Researcher: The site on this barrier-to-autointegration factor-like protein is a mostly helical surface where greasy side chains lie among charged ones. A nanobody has to cover the former without stranding the latter. Here are the sequences.

Target: MTTSQKHRRFCCEPMGDKLVYDLPGIGPVLGGRLQNKGLIRARDVLGRFLILNKDEWKFKSWLRDSCGANAKQQRDCYNCLREWTSNNL

Starting nanobody: DVQLVESGGGLVQPGGSLRLSCAYSGSTSGISWMDWYRQAPGKERELVAGIDIKSDDYADSTNYADSVKGRFTISRDSAKNTVYLQMNSLKPEDTAVYYCNAFVVTDYGAKEYWGQGTQVTVSS

The two are predicted to dock like this:
Amino acid sequence: MTTSQKHRRFCCEPMGDKLVYDLPGIGPVLGGRLQNKGLIRARDVLGRFLILNKDEWKFKSWLRDSCGANAKQQRDCYNCLREWTSNNL
Amino acid sequence: DVQLVESGGGLVQPGGSLRLSCAYSGSTSGISWMDWYRQAPGKERELVAGIDIKSDDYADSTNYADSVKGRFTISRDSAKNTVYLQMNSLKPEDTAVYYCNAFVVTDYGAKEYWGQGTQVTVSS
């Protein structure tokens, strides 16, 4: 199983008021950088994912440029949002 | 606002080549990505190729649909504010209206701009 417990918990729940730190791949350092840019909640990052048409390449690029996410962090966050939107939208 | 004007479409035989151009103007400093999409009759619009133009300091990052890899090349000339799609080894299934697209990402969201499209027809 390649999915983390954080991933499974996130995808099993409504997004609600979850913070960016609740997204797989987003810890205190990356989350803080996102919040400094006004992206406070997971739904704000979801909004960017949707505006980029769920495009994997664009979303990963945006995440790297916005908070310095490495390849694993980009993949973990992308995979979570892809699964969540597939199940809930 | 960003304005996009495509050119270079036309009729070509299978195996032939065309180069599409997309001239962009207006508030262009915020453009992050430029893409080519295509839409064949009765089909959904699909991504063909994309180019990351956010920085002049690095080699351009590009992305391609599997169906065009090795045949199509996206590139830019930032001095001319133009993105190109070089289409080689064209096949009848490449027949479509090709659209240029620009993504502008801001602190408060993103905006997407589209050209009017240019017809490419691959037929003997």

Modeller: The structures and outcomes are all computed, so every verdict reflects a prediction rather than an experiment. Numbering runs sequentially along each chain, not by an antibody scheme. Initially, the binder's Trp33 lies against target Leu52, Trp57, Lys58 and Ser61, CDR2 meets target Trp57, Ser61 and Asp65, and CDR3 reaches target Arg48, Ile51, Leu52 and Lys58.

Researcher: Each step mutates the best design so far. What comes of glutamate in place of Asp35 and leucine in place of Phe103?

Modeller: The pair is predicted to be strongly beneficial and is carried forward. In CDR1, the longer Glu35 keeps the salt bridge to target Lys58. In CDR3, Leu103 still touches that lysine but largely leaves target Leu52. Binder Tyr58 also settles against target Arg64. Neither mutation can be credited alone.

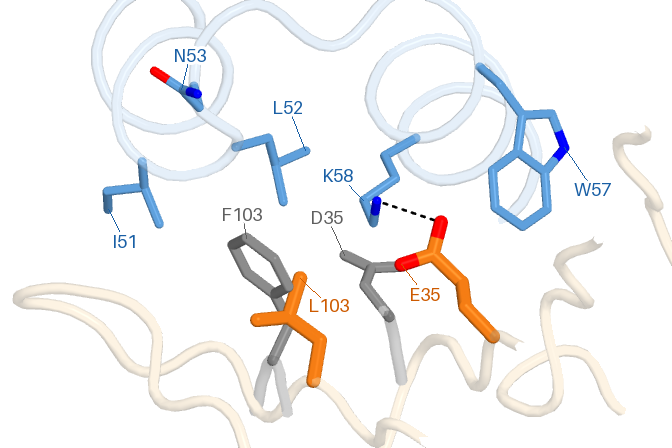
Glu35 and Leu103 near target Leu52 and Lys58, with old side chains gray, new ones orange and target residues blue. Dashes in these pictures mark polar contacts in a single prediction; the text follows the consensus of the predictions, so the two can differ.

Researcher: Next, aspartate in place of Leu103 and isoleucine in place of Val105?

Modeller: This underperforms badly in silico, with no reliable binding pose. Leu103 lay against target Lys58, while Val105 grazed target Ile51 and Leu52. Aspartate might seem suited to the lysine, but burying a charge beside those hydrocarbons is probably costly.

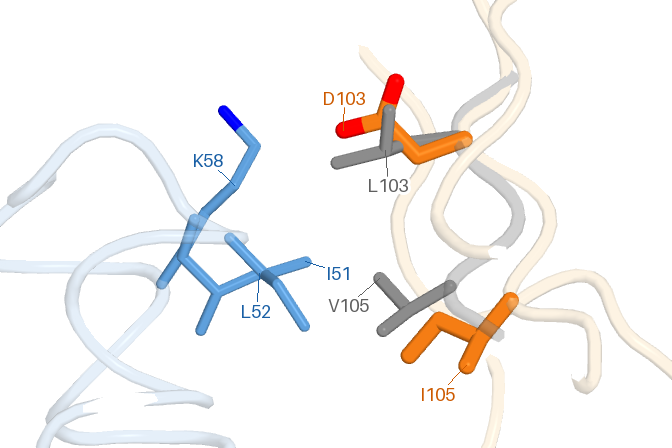
Asp103 and Ile105, overlaid on the earlier pose, with target Ile51, Leu52 and Lys58.

Researcher: In CDR2, asparagine in place of Gly50 and glutamate in place of Ile51?

Modeller: The prediction is severely deleterious. Both original residues only brush target Trp57, and the variant has no dependable pose. There may be no room for a side chain at 50, or the new charge may disturb the nanobody's own packing.

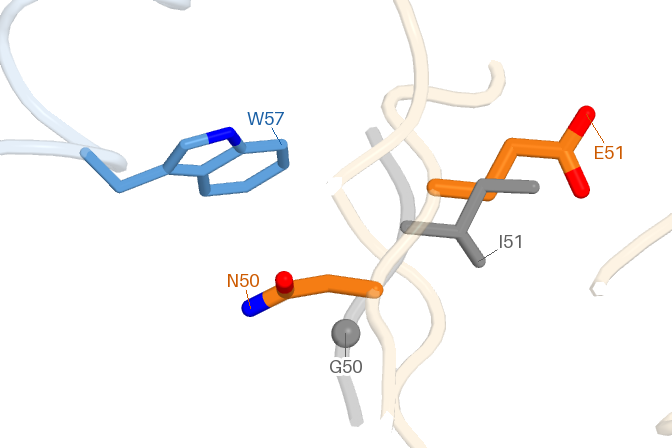
Asn50 and Glu51 with target Trp57.

Researcher: What about phenylalanine in place of Gly50 and tryptophan in place of Ser55?

Modeller: It falls far behind in silico, and its placement is uncertain. Ser55 only skimmed target Arg64 and Asp65. Either ring could crowd the interface, though losing the glycine beside target Trp57 is a shared suspect with the previous step.

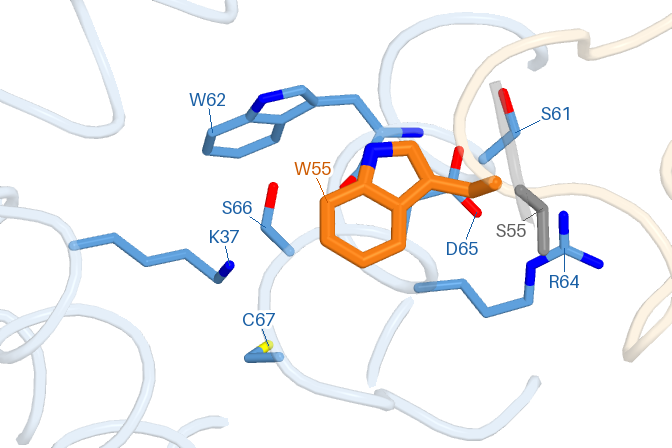
Trp55, overlaid on the earlier pose, near target Arg64 and Asp65.

Researcher: And aspartate in place of Tyr58, with serine in place of Asp107?

Modeller: Those are predicted to be highly deleterious. Tyr58 rested on target Arg64, whereas Asp58 finds no lasting partner despite its complementary charge. Ser107 gives up a salt bridge to target Arg48. Both arginines lose a partner, so either loss could matter.

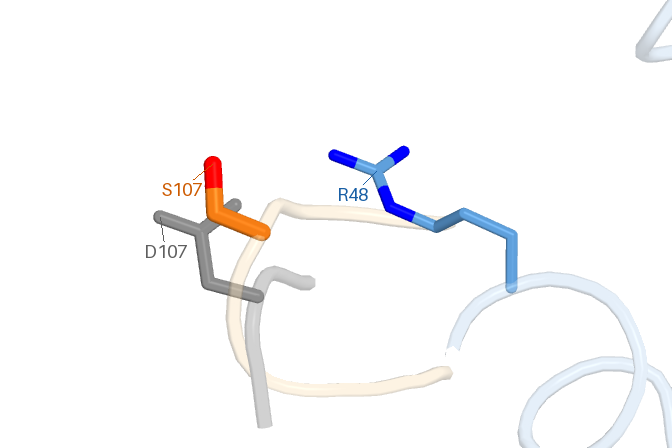
Ser107 with target Arg48.

Researcher: Suppose we take threonine in place of Trp33 and tyrosine in place of Asp52?

Modeller: The variant underperforms by a wide margin, with no convincing pose. Trp33 spanned target Leu52, Trp57, Lys58 and Trp62, a surface threonine is probably too small to cover. Asp52 hydrogen-bonded to target Ser61 and paired with target Arg64, and tyrosine lacks its charge.

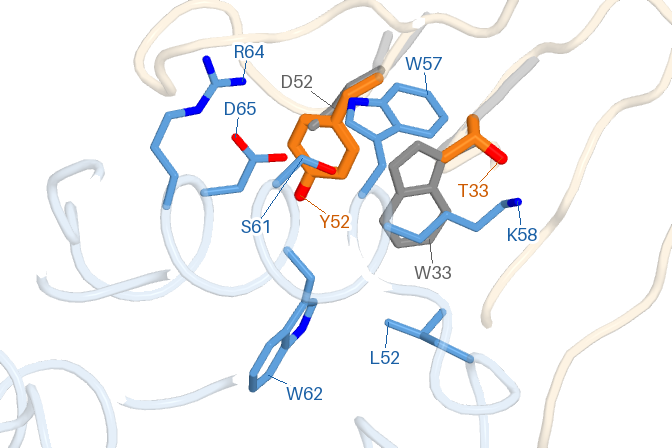
Thr33 and Tyr52, overlaid on the earlier pose, with target Trp57, Ser61 and Arg64.

Researcher: How about arginine in place of Trp33 and tyrosine in place of Lys111?

Modeller: A large deleterious effect is predicted, and no pose is trustworthy. Lys111 had no stable contact with the target, so suspicion falls on Arg33, which would bring positive charge into a greasy patch beside target Lys58.

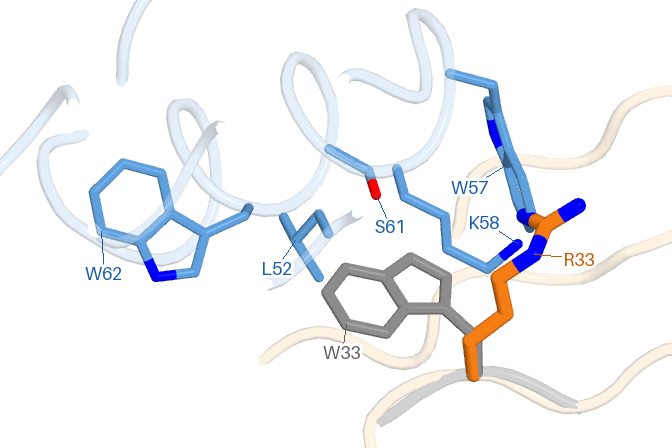
Arg33, overlaid on the earlier pose, with target Leu52, Trp57, Lys58 and Trp62.

Researcher: Glutamate in place of Ala59 and tryptophan in place of Asp107?

Modeller: This underperforms heavily in silico. Glu59 keeps alanine's backbone hydrogen bond to target Arg64. Trp107 lies against target Leu39 and Arg48 but forfeits the salt bridge, and binder Trp33 loses its hydrogen bond to target Ser61. The added packing apparently fails to compensate.

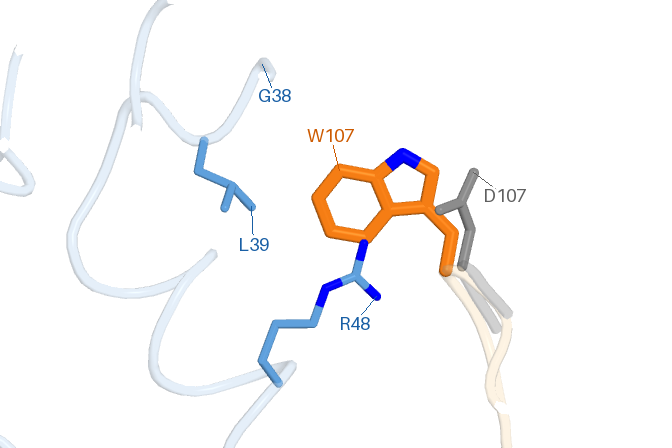
Trp107 with target Leu39 and Arg48.

Researcher: Then phenylalanine in place of both Trp33 and Val105?

Modeller: That outperforms the best design so far, and both mutations stay. Phe33 still covers target Leu52, Trp57 and Lys58, though it leaves Trp62 and cannot hydrogen-bond to Ser61. Phe105 packs against target Ile51, Leu52 and Trp62, reaching well beyond valine. Fuller hydrophobic coverage plausibly outweighs the loss of binder Asp107's salt bridge and Leu103's contact with target Lys58.

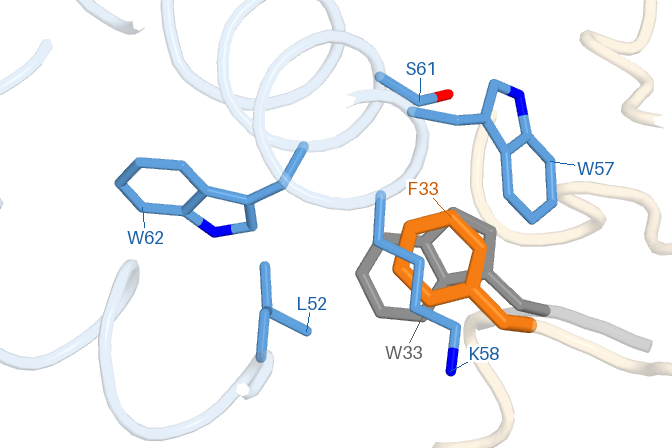
Phe33 with target Leu52, Trp57, Lys58, Ser61 and Trp62.

Researcher: What follows from leucine in place of Ile31 and tyrosine in place of Ser55?

Modeller: The combination is predicted to be deleterious. Position 31 stays clear of the target. Tyr55 gains contact with target Asp65, but hydrogen bonds from binder Ala59 to target Arg64 and binder Ser61 to target Trp57 give way to contacts from binder Asp60. The ring may push CDR2 into a poorer fit.

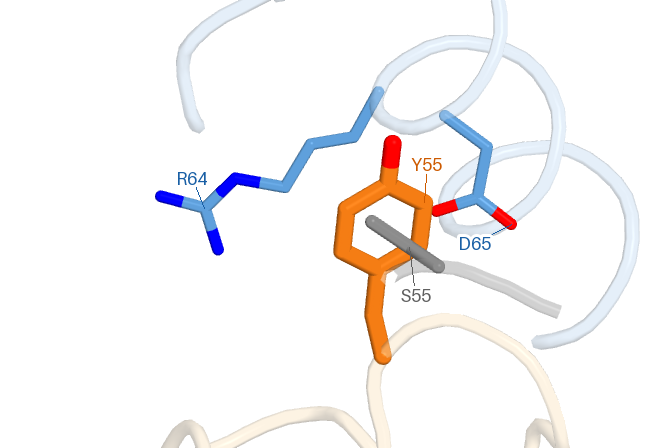
Tyr55 with target Arg64 and Asp65.

Researcher: Valine in place of Gly50 and glutamate in place of Asp52?

Modeller: The pair underperforms sharply, leaving no credible pose. Glutamate retains the charge but may overshoot target Ser61 and Arg64, near the like-charged Asp65. Valine adds bulk where glycine sat beside target Trp57.

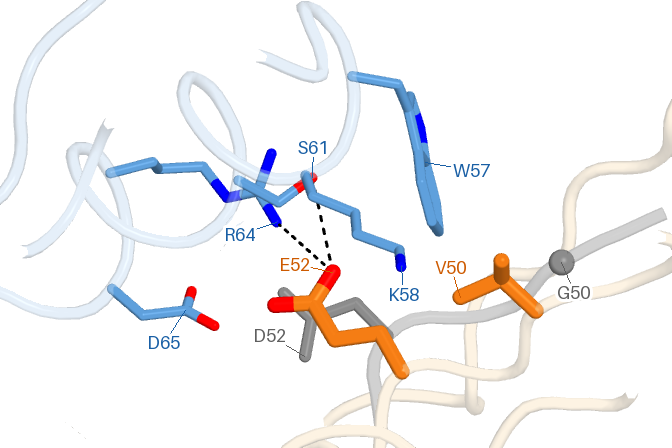
Val50 and Glu52 with target Trp57, Ser61, Arg64 and Asp65.

Researcher: What of aspartate in place of Glu35, with serine in place of Asp107?

Modeller: The predicted effect is neutral, so neither is kept. Either acid at 35 bridges to target Lys58. Asp107 has already lost its hold on target Arg48 in this design, which may be why serine is tolerated here.

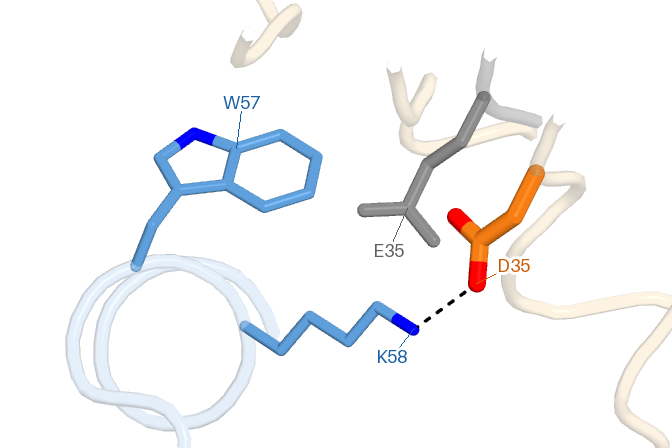
Asp35 with target Trp57 and Lys58.

Researcher: Tyrosine in place of Ile51 and leucine in place of Phe105?

Modeller: In silico this comes out level, and the best design so far stands. Tyr51, like isoleucine, only grazes target Trp57. Leu105 lets go of target Ile51 but holds Leu52 and Trp62, suggesting that a sizeable aliphatic side chain can also serve.

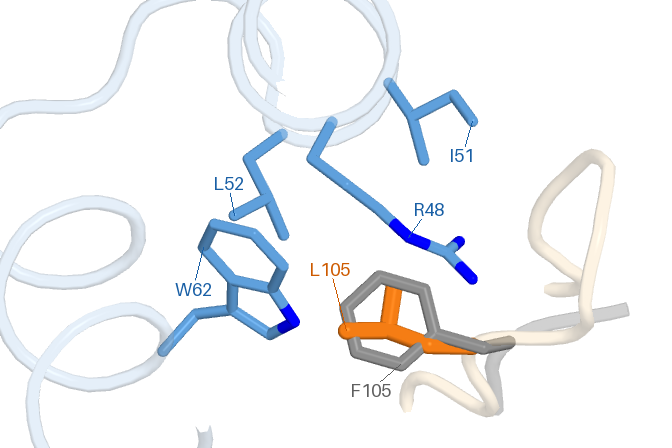
Leu105 with target Ile51, Leu52 and Trp62.

Researcher: Now leucine in place of Asp52 and aspartate in place of Tyr58?

Modeller: These mutations are predicted to be deleterious. The new leucine touches target Ser61 and Asp65, removing a like-charge pairing but also the hydrogen bond and salt bridge. Asp58 makes no lasting contact, and binder Ala59 loses its backbone bond. Target Arg64 is thus deserted, a likely cause.

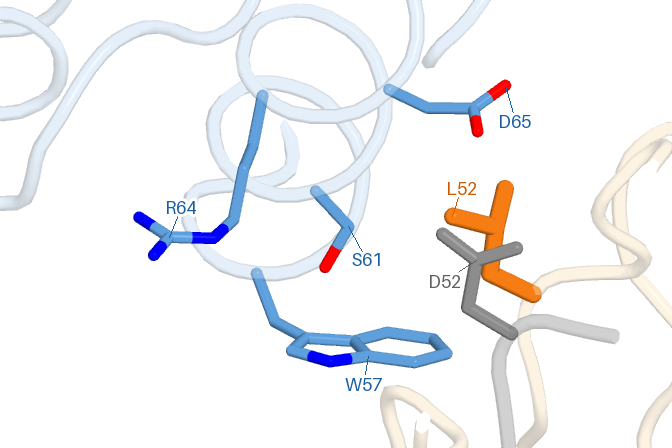
Binder Leu52 with target Ser61, Arg64 and Asp65.

Researcher: Methionine in place of Gly50 and valine in place of Ile51?

Modeller: The design underperforms drastically and has no well-defined pose. Valine is a mild change, which points toward methionine. Every replacement of Gly50 has fared this way, consistent with tight space near target Trp57, although each came with another mutation.

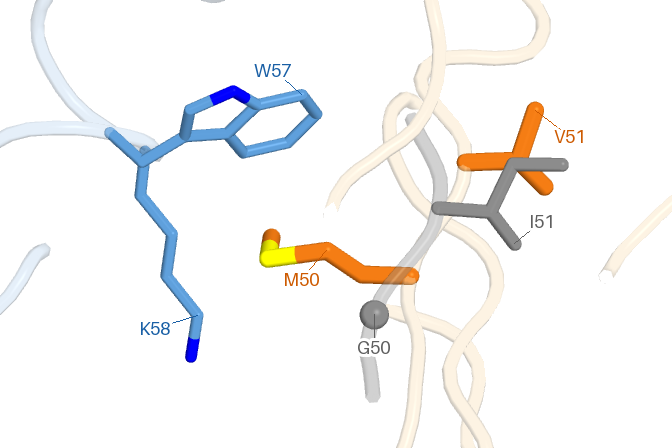
Met50 and Val51 with target Trp57 and Lys58.

Researcher: Asparagine in place of Phe33 and threonine in place of Ile51?

Modeller: The predicted outcome is strongly deleterious, with no settled pose. Binder Ile51 had little contact to lose, but Phe33 covered target Leu52, Trp57, Lys58 and Ser61. A small polar amide probably cannot replace that ring.

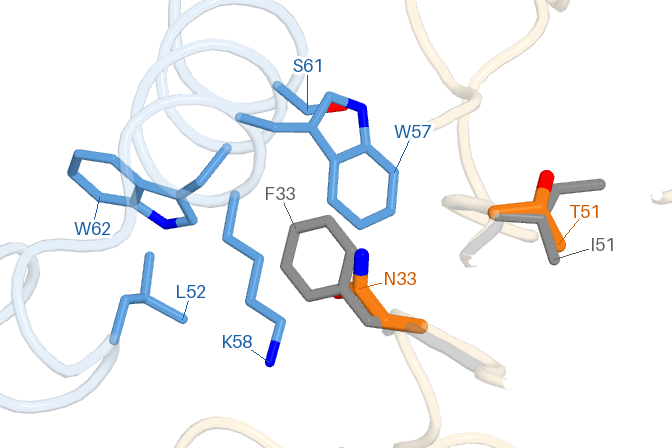
Asn33 and Thr51, overlaid on the earlier pose, with target Leu52, Trp57 and Lys58.

Researcher: And leucine in place of Ile31, with phenylalanine in place of Leu103?

Modeller: This outperforms the best design so far and replaces it. Leu31 remains off the target. Leu103 only brushed target Leu52, whereas Phe103 packs against both Ile51 and Leu52, as binder Phe33 releases the latter. That suggests the restored ring helps alongside Phe105, though its effect is not isolated.

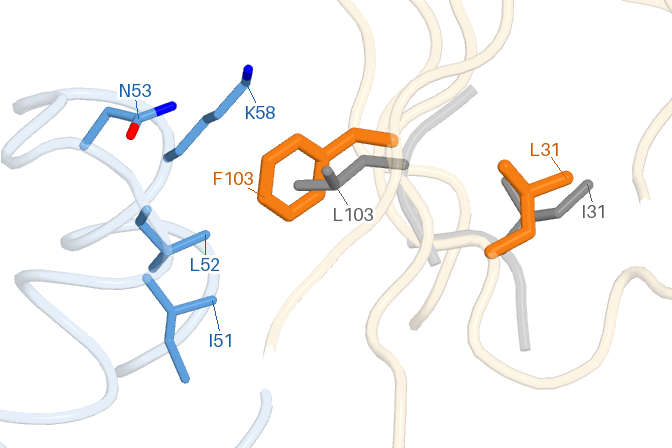
Phe103 and Leu31, with target Ile51 and Leu52.

Researcher: Aspartate in place of Tyr58 and valine in place of Gly109?

Modeller: It underperforms in silico. Position 109 skims target Ile51 either way. Asp58 again drops tyrosine's contact with target Arg64, while binder Asp52 loses its salt bridge and Phe103 slips off target Ile51. The arginine seems to prefer a ring to an acid at 58.

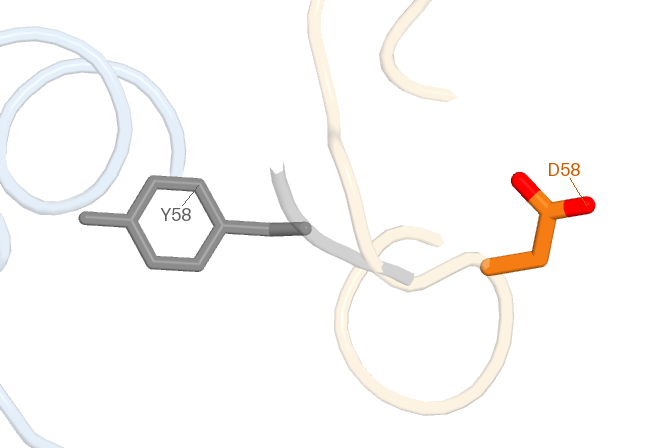
Asp58, with the old binder overlaid on the new pose and no target residue near enough to draw.

Researcher: Which design is best overall?

Modeller: The one carrying Leu31, Phe33, Glu35 and Phe105, with the original Phe103 restored. It far outperforms the start in silico, and its interface is predicted with confidence.

Final nanobody: DVQLVESGGGLVQPGGSLRLSCAYSGSTSGLSFMEWYRQAPGKERELVAGIDIKSDDYADSTNYADSVKGRFTISRDSAKNTVYLQMNSLKPEDTAVYYCNAFVFTDYGAKEYWGQGTQVTVSS

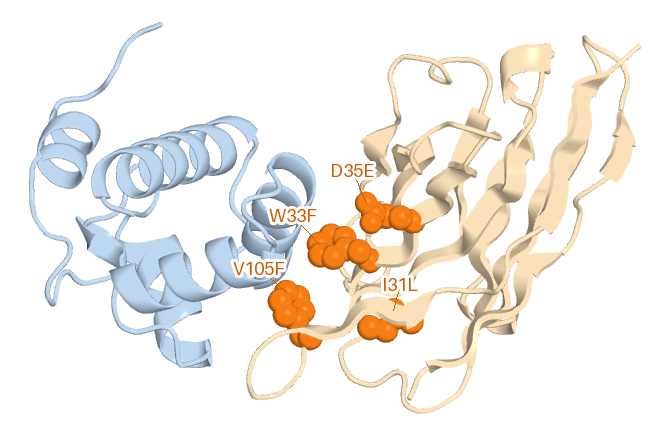
The final complex, target pale blue and binder pale orange, with side chains that differ from the start as orange spheres.

Researcher: So what does this target want from a binder?

Modeller: The predictions favor an aromatic ring at binder position 33, over target Trp57 and Lys58, and large hydrophobic side chains at 103 and 105, over target Ile51, Leu52 and Trp62. Around that core, they favor either acid at 35 for target Lys58, aspartate at 52 for target Ser61 and Arg64, and tyrosine at 58 against that arginine. Binder Ala59 adds a backbone bond to target Arg64, while framework residues 61 to 63 hold target Trp57.

They disfavor replacing Gly50, small polar or charged residues at 33, aspartate at 58 or 103, and bulky rings at 55. Since mutations came in pairs, these preferences are inferences, firmest where a pattern recurs.